Designing a minibinder against a Tfx family protein

The target was a Tfx family DNA-binding protein from Euryarchaeota, possibly a single domain of it. The site lay in its C-terminal half, across two helical stretches and nearby loops.

Target sequence: MTRTIPNAGDTFLTQRQIEVLSLRERGVTQKSIASQLGTSVANISTIETSARVNISKAEQTITLSKLLKCNIIFNAQEGTELWDLVSRIYTMADNDGTKLAYTEPELVAFLNRGLKHVFNDRKLTSDAEIGLTPDGNLIINPTI

Starting minibinder, 74 residues: MEFEEFLEVFKKVLREVGPEEFKKLDDEDLDEVVEIYTERYPELIEIAEYLYEKGGEKGVKKFLRRFKFYRYDR

Predicted starting complex, target first:
Amino acid sequence: MTRTIPNAGDTFLTQRQIEVLSLRERGVTQKSIASQLGTSVANISTIETSARVNISKAEQTITLSKLLKCNIIFNAQEGTELWDLVSRIYTMADNDGTKLAYTEPELVAFLNRGLKHVFNDRKLTSDAEIGLTPDGNLIINPTI
Amino acid sequence: MEFEEFLEVFKKVLREVGPEEFKKLDDEDLDEVVEIYTERYPELIEIAEYLYEKGGEKGVKKFLRRFKFYRYDR
Repeated sequence: MTRTIPNAGDTFLTQRQIEVLSLRERGVTQKSIASQLGTSVANISTIETSARVNISKAEQTITLSKLLKCNIIFNAQEGTELWDLVSRIYTMADNDGTKLAYTEPELVAFLNRGLKHVFNDRKLTSDAEIGLTPDGNLIINPTI
Repeated sequence: MEFEEFLEVFKKVLREVGPEEFKKLDDEDLDEVVEIYTERYPELIEIAEYLYEKGGEKGVKKFLRRFKFYRYDR
């Protein structure tokens, strides 16, 4: 017996938002949700959009919290190429005296995953903040 | 198709003799990383393909065991 709908608890999502998102994750259309809940498609669309904005803000808040713990944060500008970014990260760590927790291939994989939505042809399509923690880990915060 | 066959051997051998982190990557991540490295180091794929033609998988393995993937300490 799996859980049907998680409890909102002390989060930024309302129970209504969770109900809508739960149905959407199972592939239920907004039209069908509106029918099931006795409301308009427009209202369901608004609820879903607001819920996804709240989730995005919560994710950004967590990333900011992690960045506040970094020894160094730098901004990688739009247009920065992947291998230049790798070089800058290693230089930053060397200058700080911190040993990166990544080998070069690991760093390449990490950056490729973390910047996936803001890379085009191996170049940043927007700015991104890169933070270095005291234990040599990286925090990536792409600017949307 | 011979290049595609070679590429599959290349990735297999990379998992065998390369850094352990390549073994942990799923197939999609490995494909992306290999593409990125071969774009940056075209000789990697050119030499490996030549050695495959001359000595099959064994030749590729010997080459990739000696190839420097690291420029920095862990």

The site mixed nonpolar residues, such as Trp83, Pro105 and Val108, with charged ones, including Glu104, Glu106, Arg113 and Arg122. The binder met it with its second and third helices and its C-terminal tail. Every structure and outcome here came from computational prediction, and none was measured at the bench. Each mutant was built on the current lead, initially the starting design, and compared with it.

The first mutant combined Glu35Trp and Glu39Gln, and it ranked about level with the current lead. Both glutamates, on the binder's third helix, had formed salt bridges with target Arg122, which their neutral replacements only grazed. The bridges therefore seemed dispensable, but neither mutation was kept.

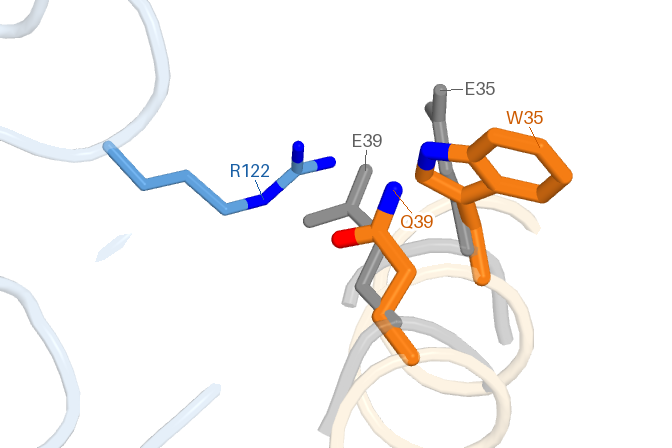
Glu35Trp and Glu39Gln beside target Arg122, with old side chains in gray, new ones in orange and target residues in blue. Throughout, dashed lines are the polar contacts of just the one model drawn; a bond that most other predictions lack is treated as absent in the text.

Leu25Asn with Tyr70Trp ranked far lower. Binder Leu25, in a loop, had scarcely reached the target, whereas Tyr70 in the tail had rested on target Thr103 and Pro105. The mutant could not be placed reliably. A larger ring may have fitted poorly, or the binder may have needed leucine for its own packing.

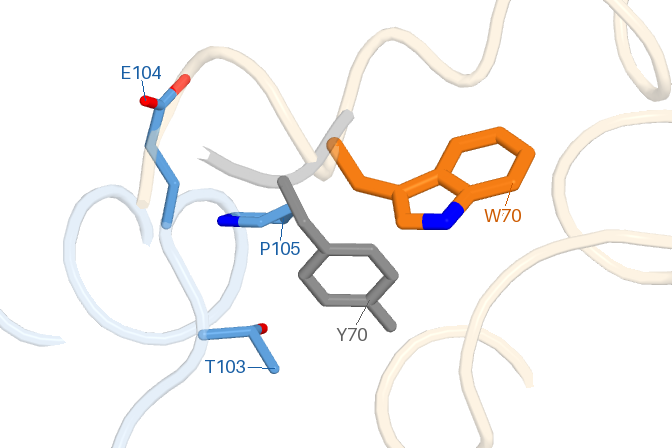
Tyr70Trp laid onto the earlier pose, near target Thr103, Glu104 and Pro105.

For Arg40Lys with Arg71Pro, the predicted effect was negative. Binder Arg40, on the third helix, had lain against target Trp83, and Arg71 in the tail had brushed Glu104. No dependable pose emerged. Lysine keeps the charge but lacks arginine's flat guanidinium group, which stacks well on aromatic rings, while proline restricts the backbone. Either could have mattered.

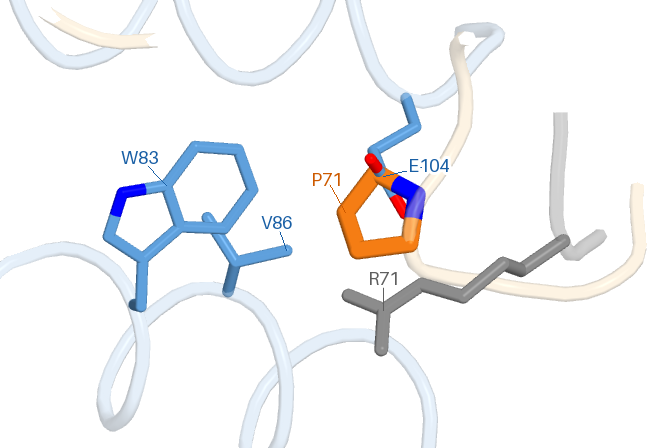
Arg71Pro laid onto the earlier pose, with target Trp83, Val86 and Glu104.

Asp73Thr and Arg74Lys together left the ranking essentially unchanged. At the tip of the binder's tail, Thr73 gave up only a marginal contact with target Tyr102, and Lys74 preserved a backbone hydrogen bond to Lys99. Such a bond need not depend on the side chain, which may explain the tolerance. The current lead stayed.

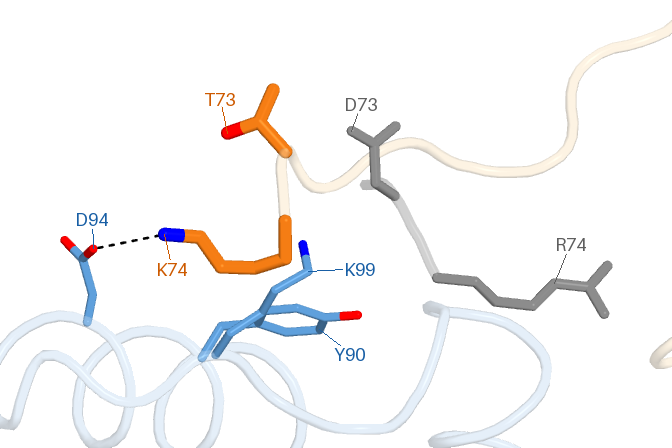
Asp73Thr and Arg74Lys, with the old binder laid onto the new pose, near target Tyr90, Asp94 and Lys99.

The pairing of Phe22Val and Arg40Ile ranked much lower. Phe22, on the binder's second helix, had covered target Pro105, and Arg40 had covered Trp83. The mutant's position was uncertain. Both replacements are shorter and branch near the backbone, so they may have reached less well and favored their helices less.

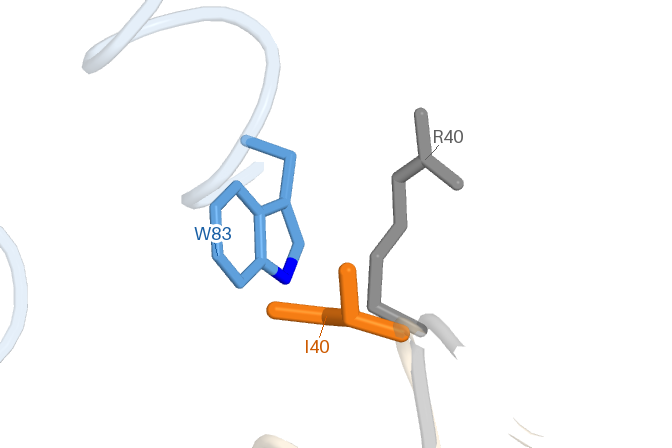
Arg40Ile laid onto the earlier pose, next to target Trp83.

Ile36Phe with Arg40Asn also had a strongly negative predicted effect. Binder Ile36, on the third helix, had nestled among target Leu82, Trp83, Val108, Asn112 and Arg122. With no trustworthy pose, crowding by phenylalanine was only a possibility. Every replacement of Arg40 had now fared poorly, though always alongside another mutation.

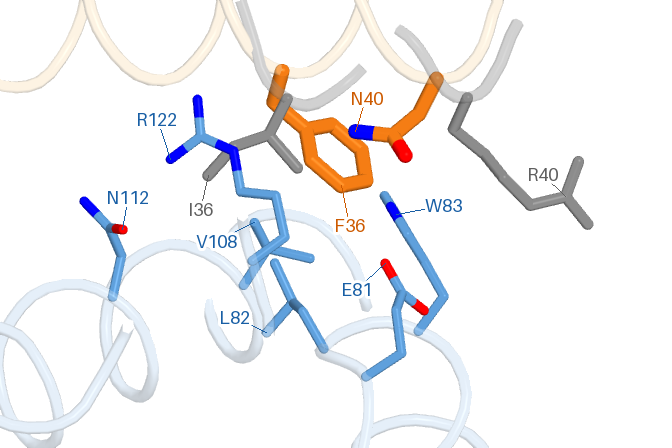
Ile36Phe and Arg40Asn laid onto the earlier pose, among target Glu81, Leu82, Trp83, Val108, Asn112 and Arg122.

Glu32Tyr, made alone, ranked higher. The glutamate, on the binder's third helix, had hardly met target Asn112, but tyrosine packed against both Asn112 and Val108. A broad ring with a polar tip plausibly suited this partly nonpolar surface. Binder Tyr72 also gained contact with target Val86, while Ile36 lost Asn112 and Tyr37 lost Val108. This mutant became the current lead.

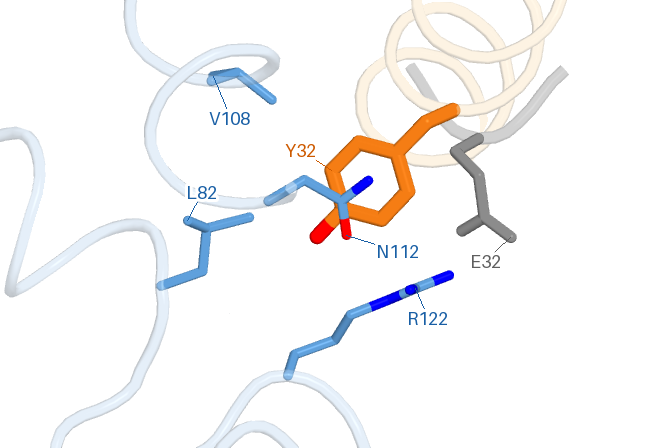
Glu32Tyr with target Leu82, Val108, Asn112 and Arg122.

With Phe22Tyr and Leu25Gln, the design ranked far lower. Binder Phe22 had sat on target Pro105, and Leu25 had just skimmed Ala109. No convincing pose was found. Both mutations added polar groups to nonpolar positions, which may have disturbed the interface or the binder's own fold.

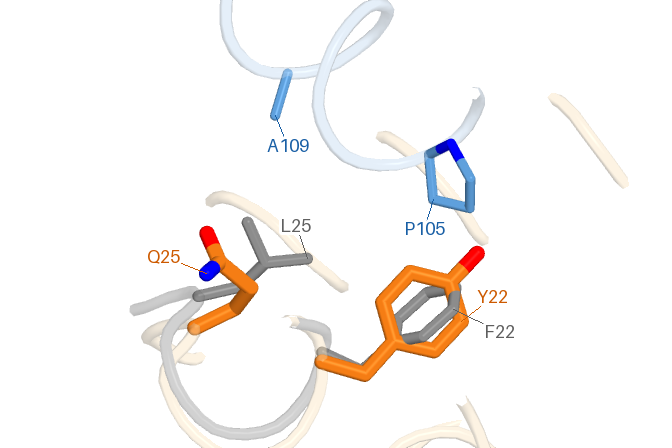
Phe22Tyr and Leu25Gln laid onto the earlier pose, near target Pro105 and Ala109.

The predicted effect of Ile36Ala with Phe69Leu was positive. Binder Ile36 had touched target Leu82, Trp83, Val108 and Arg122, whereas alanine kept only Trp83, adding a backbone hydrogen bond to it. Binder Tyr32 now reached Leu82 and Arg122, suggesting that the smaller neighbor had made room. Asp29 gained packing on target Arg113, and Tyr37 lost Pro105. Tail position 69 had no consistent target contact before or after, but an indirect contribution remained possible. Both mutations were carried forward.

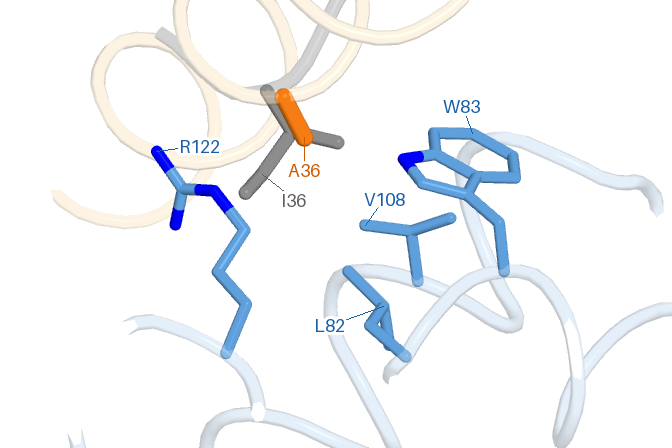
Ile36Ala with target Leu82, Trp83, Val108 and Arg122.

Glu21Arg plus Tyr37Phe ranked well below the current lead. On the binder's second helix, Glu21 had touched target Thr103, Pro105 and Glu106. Arginine formed a salt bridge with Glu106 and hydrogen bonds to Asn137 and the Ala101 backbone. On the third helix, Phe37 still lay against target Trp83 and gained further packing, but lacked tyrosine's hydrogen bond to Glu104. Binder Asp29 also lost packing on Ala109 and Arg113. These losses may have outweighed the attractive new contacts.

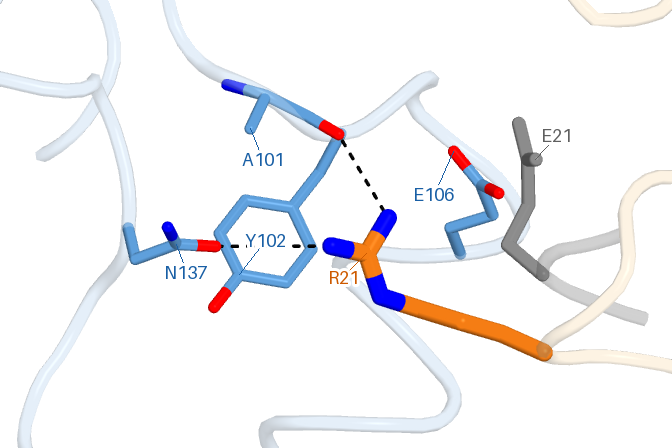
Glu21Arg, with the old binder laid onto the new pose, near target Ala101, Tyr102, Glu106 and Asn137.

Phe22Leu together with Glu57Lys ranked higher. Leucine took over the packing on target Pro105, and binder Tyr37 regained contact with that proline, although Glu39 lost packing on Arg122, and Tyr41 and Tyr72 lost contacts with Glu104. Position 57, on the binder's fifth helix, made no lasting target contact in either form. Leucine may have fitted more comfortably, or lysine may have helped the acidic binder indirectly. The pair entered the current lead.

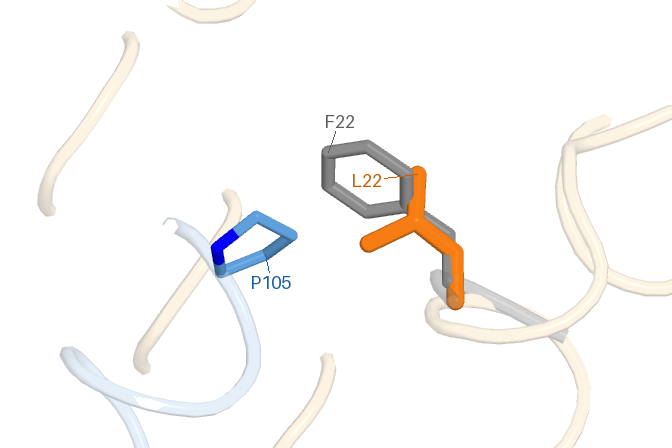
Phe22Leu against target Pro105.

The single mutation Tyr32Phe had a large negative predicted effect. Phenylalanine packed on the same target residues as tyrosine, namely Leu82, Val108, Asn112 and Arg122. Elsewhere, binder Val33 lost Pro105 and Glu21 gained a hydrogen bond to Thr103. Removing the hydroxyl was evidently costly, though the contacts did not show why.

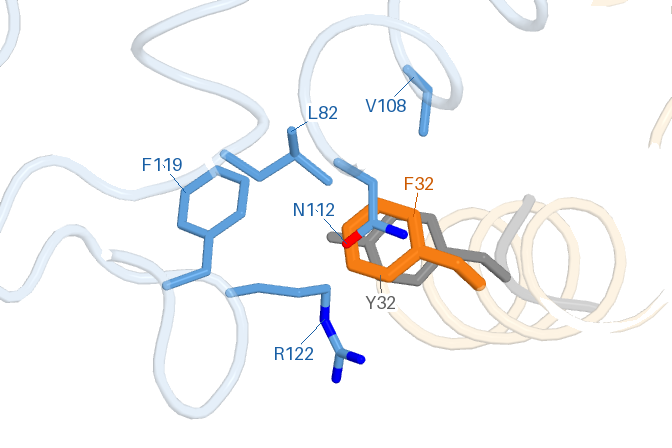
Tyr32Phe among target Leu82, Val108, Asn112, Phe119 and Arg122.

Leu22Trp and Tyr37Met produced a mutant that ranked much lower. Tryptophan still touched target Pro105. Binder Tyr37, however, had spanned Trp83, Glu104 and Pro105 while hydrogen bonding to Glu104, and methionine retained only Trp83. Binder Tyr41 picked up a hydrogen bond to Glu104, apparently without compensating. The bulk of Trp22 could also have contributed.

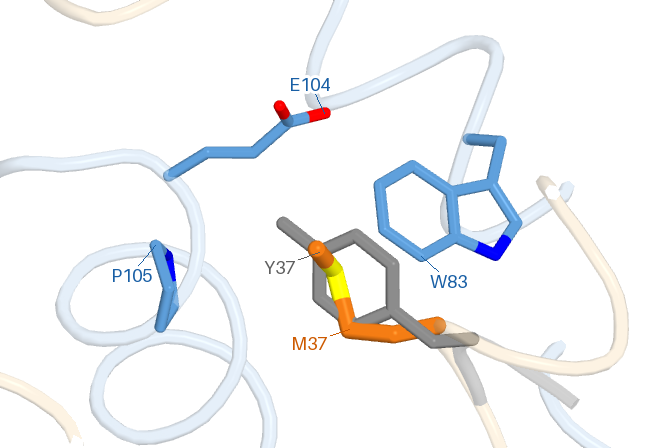
Tyr37Met with target Trp83, Glu104 and Pro105.

For Tyr37Arg with Leu69Ala, the predicted effect was strongly negative. Arginine kept contact with target Trp83 and formed a salt bridge with Glu104, but lost Pro105, while Ala69 lost a faint contact with Glu104. Binder Arg74 gained contacts with Tyr90 and Asp94, yet packing on target Glu106, Ala109 and Arg113 fell away. Taken with the phenylalanine and methionine results, this suggested that position 37 needed both ring and hydroxyl.

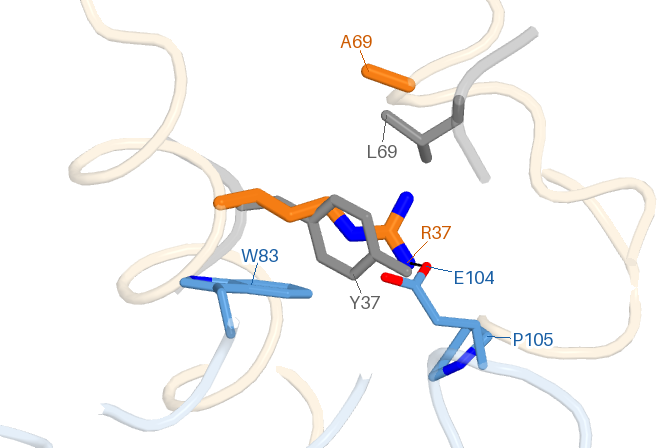
Tyr37Arg and Leu69Ala, shown with target Trp83, Glu104 and Pro105.

Asp26Tyr with Leu69Val ranked far below the current lead. Binder Asp26, in the loop before the third helix, had made a salt bridge with target Arg113, while Leu69 had only grazed Glu104. The mutant had no reliable placement. Losing the charge pair was a plausible cause, though shortening residue 69 had also accompanied the previous decline.

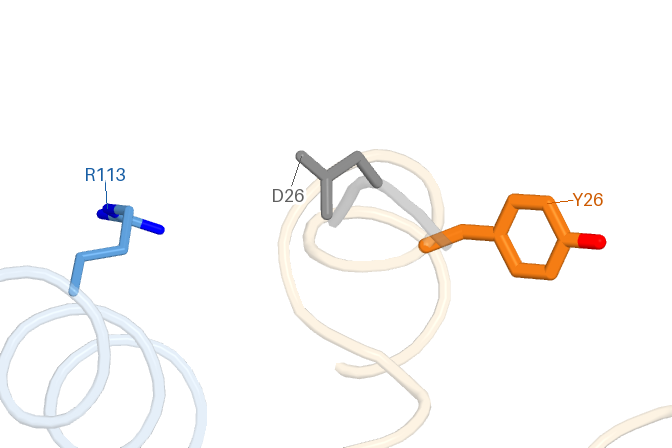
Asp26Tyr laid onto the earlier pose, beside target Arg113.

Asp29Ile with Arg71Glu likewise ranked far lower. Asp29, on the binder's third helix, had packed on target Ala109 and formed a salt bridge with Arg113, and Arg71 had made a backbone hydrogen bond to Glu104. The pose was again uncertain. Isoleucine could not pair with Arg113, and Glu71 might have been repelled by Glu104.

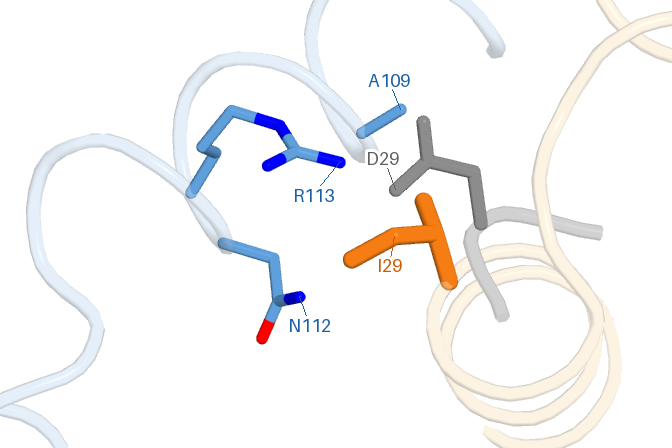
Asp29Ile laid onto the earlier pose, near target Ala109, Asn112 and Arg113.

The best design overall carried Phe22Leu, Glu32Tyr, Ile36Ala, Glu57Lys and Phe69Leu. It ranked far higher than the start, and its interface was predicted with confidence.

Final sequence: MEFEEFLEVFKKVLREVGPEELKKLDDEDLDYVVEAYTERYPELIEIAEYLYEKGGKKGVKKFLRRFKLYRYDR

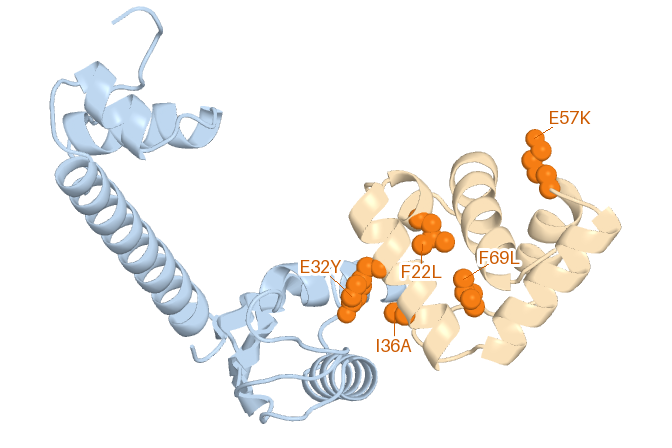
The whole final complex, with the target in pale blue, the binder in pale orange and side chains that differ from the start as orange spheres.

The predictions favored an interface carried by the binder's third helix. The firmest preference was for tyrosine at position 32, against target Leu82, Val108, Asn112 and Arg122, where both glutamate and phenylalanine ranked lower. The remaining preferences rested on paired mutations and were less certain. They pointed to a small residue at 36 and arginine at 40 against target Trp83, tyrosine at 37 to cover Pro105 and hydrogen bond to Glu104, and leucine at 22 on Pro105. Aspartates at 26 and 29 suited target Arg113, and the tail was best left with Tyr70 and Arg71 beside Glu104. Positions 35, 39, 73 and 74 appeared more forgiving. The changes to avoid were removing the hydroxyl at 32 or 37, adding bulk at 22 or 36, making Leu25 polar and giving up the acids facing Arg113, and new salt bridges elsewhere did not guarantee a higher ranking.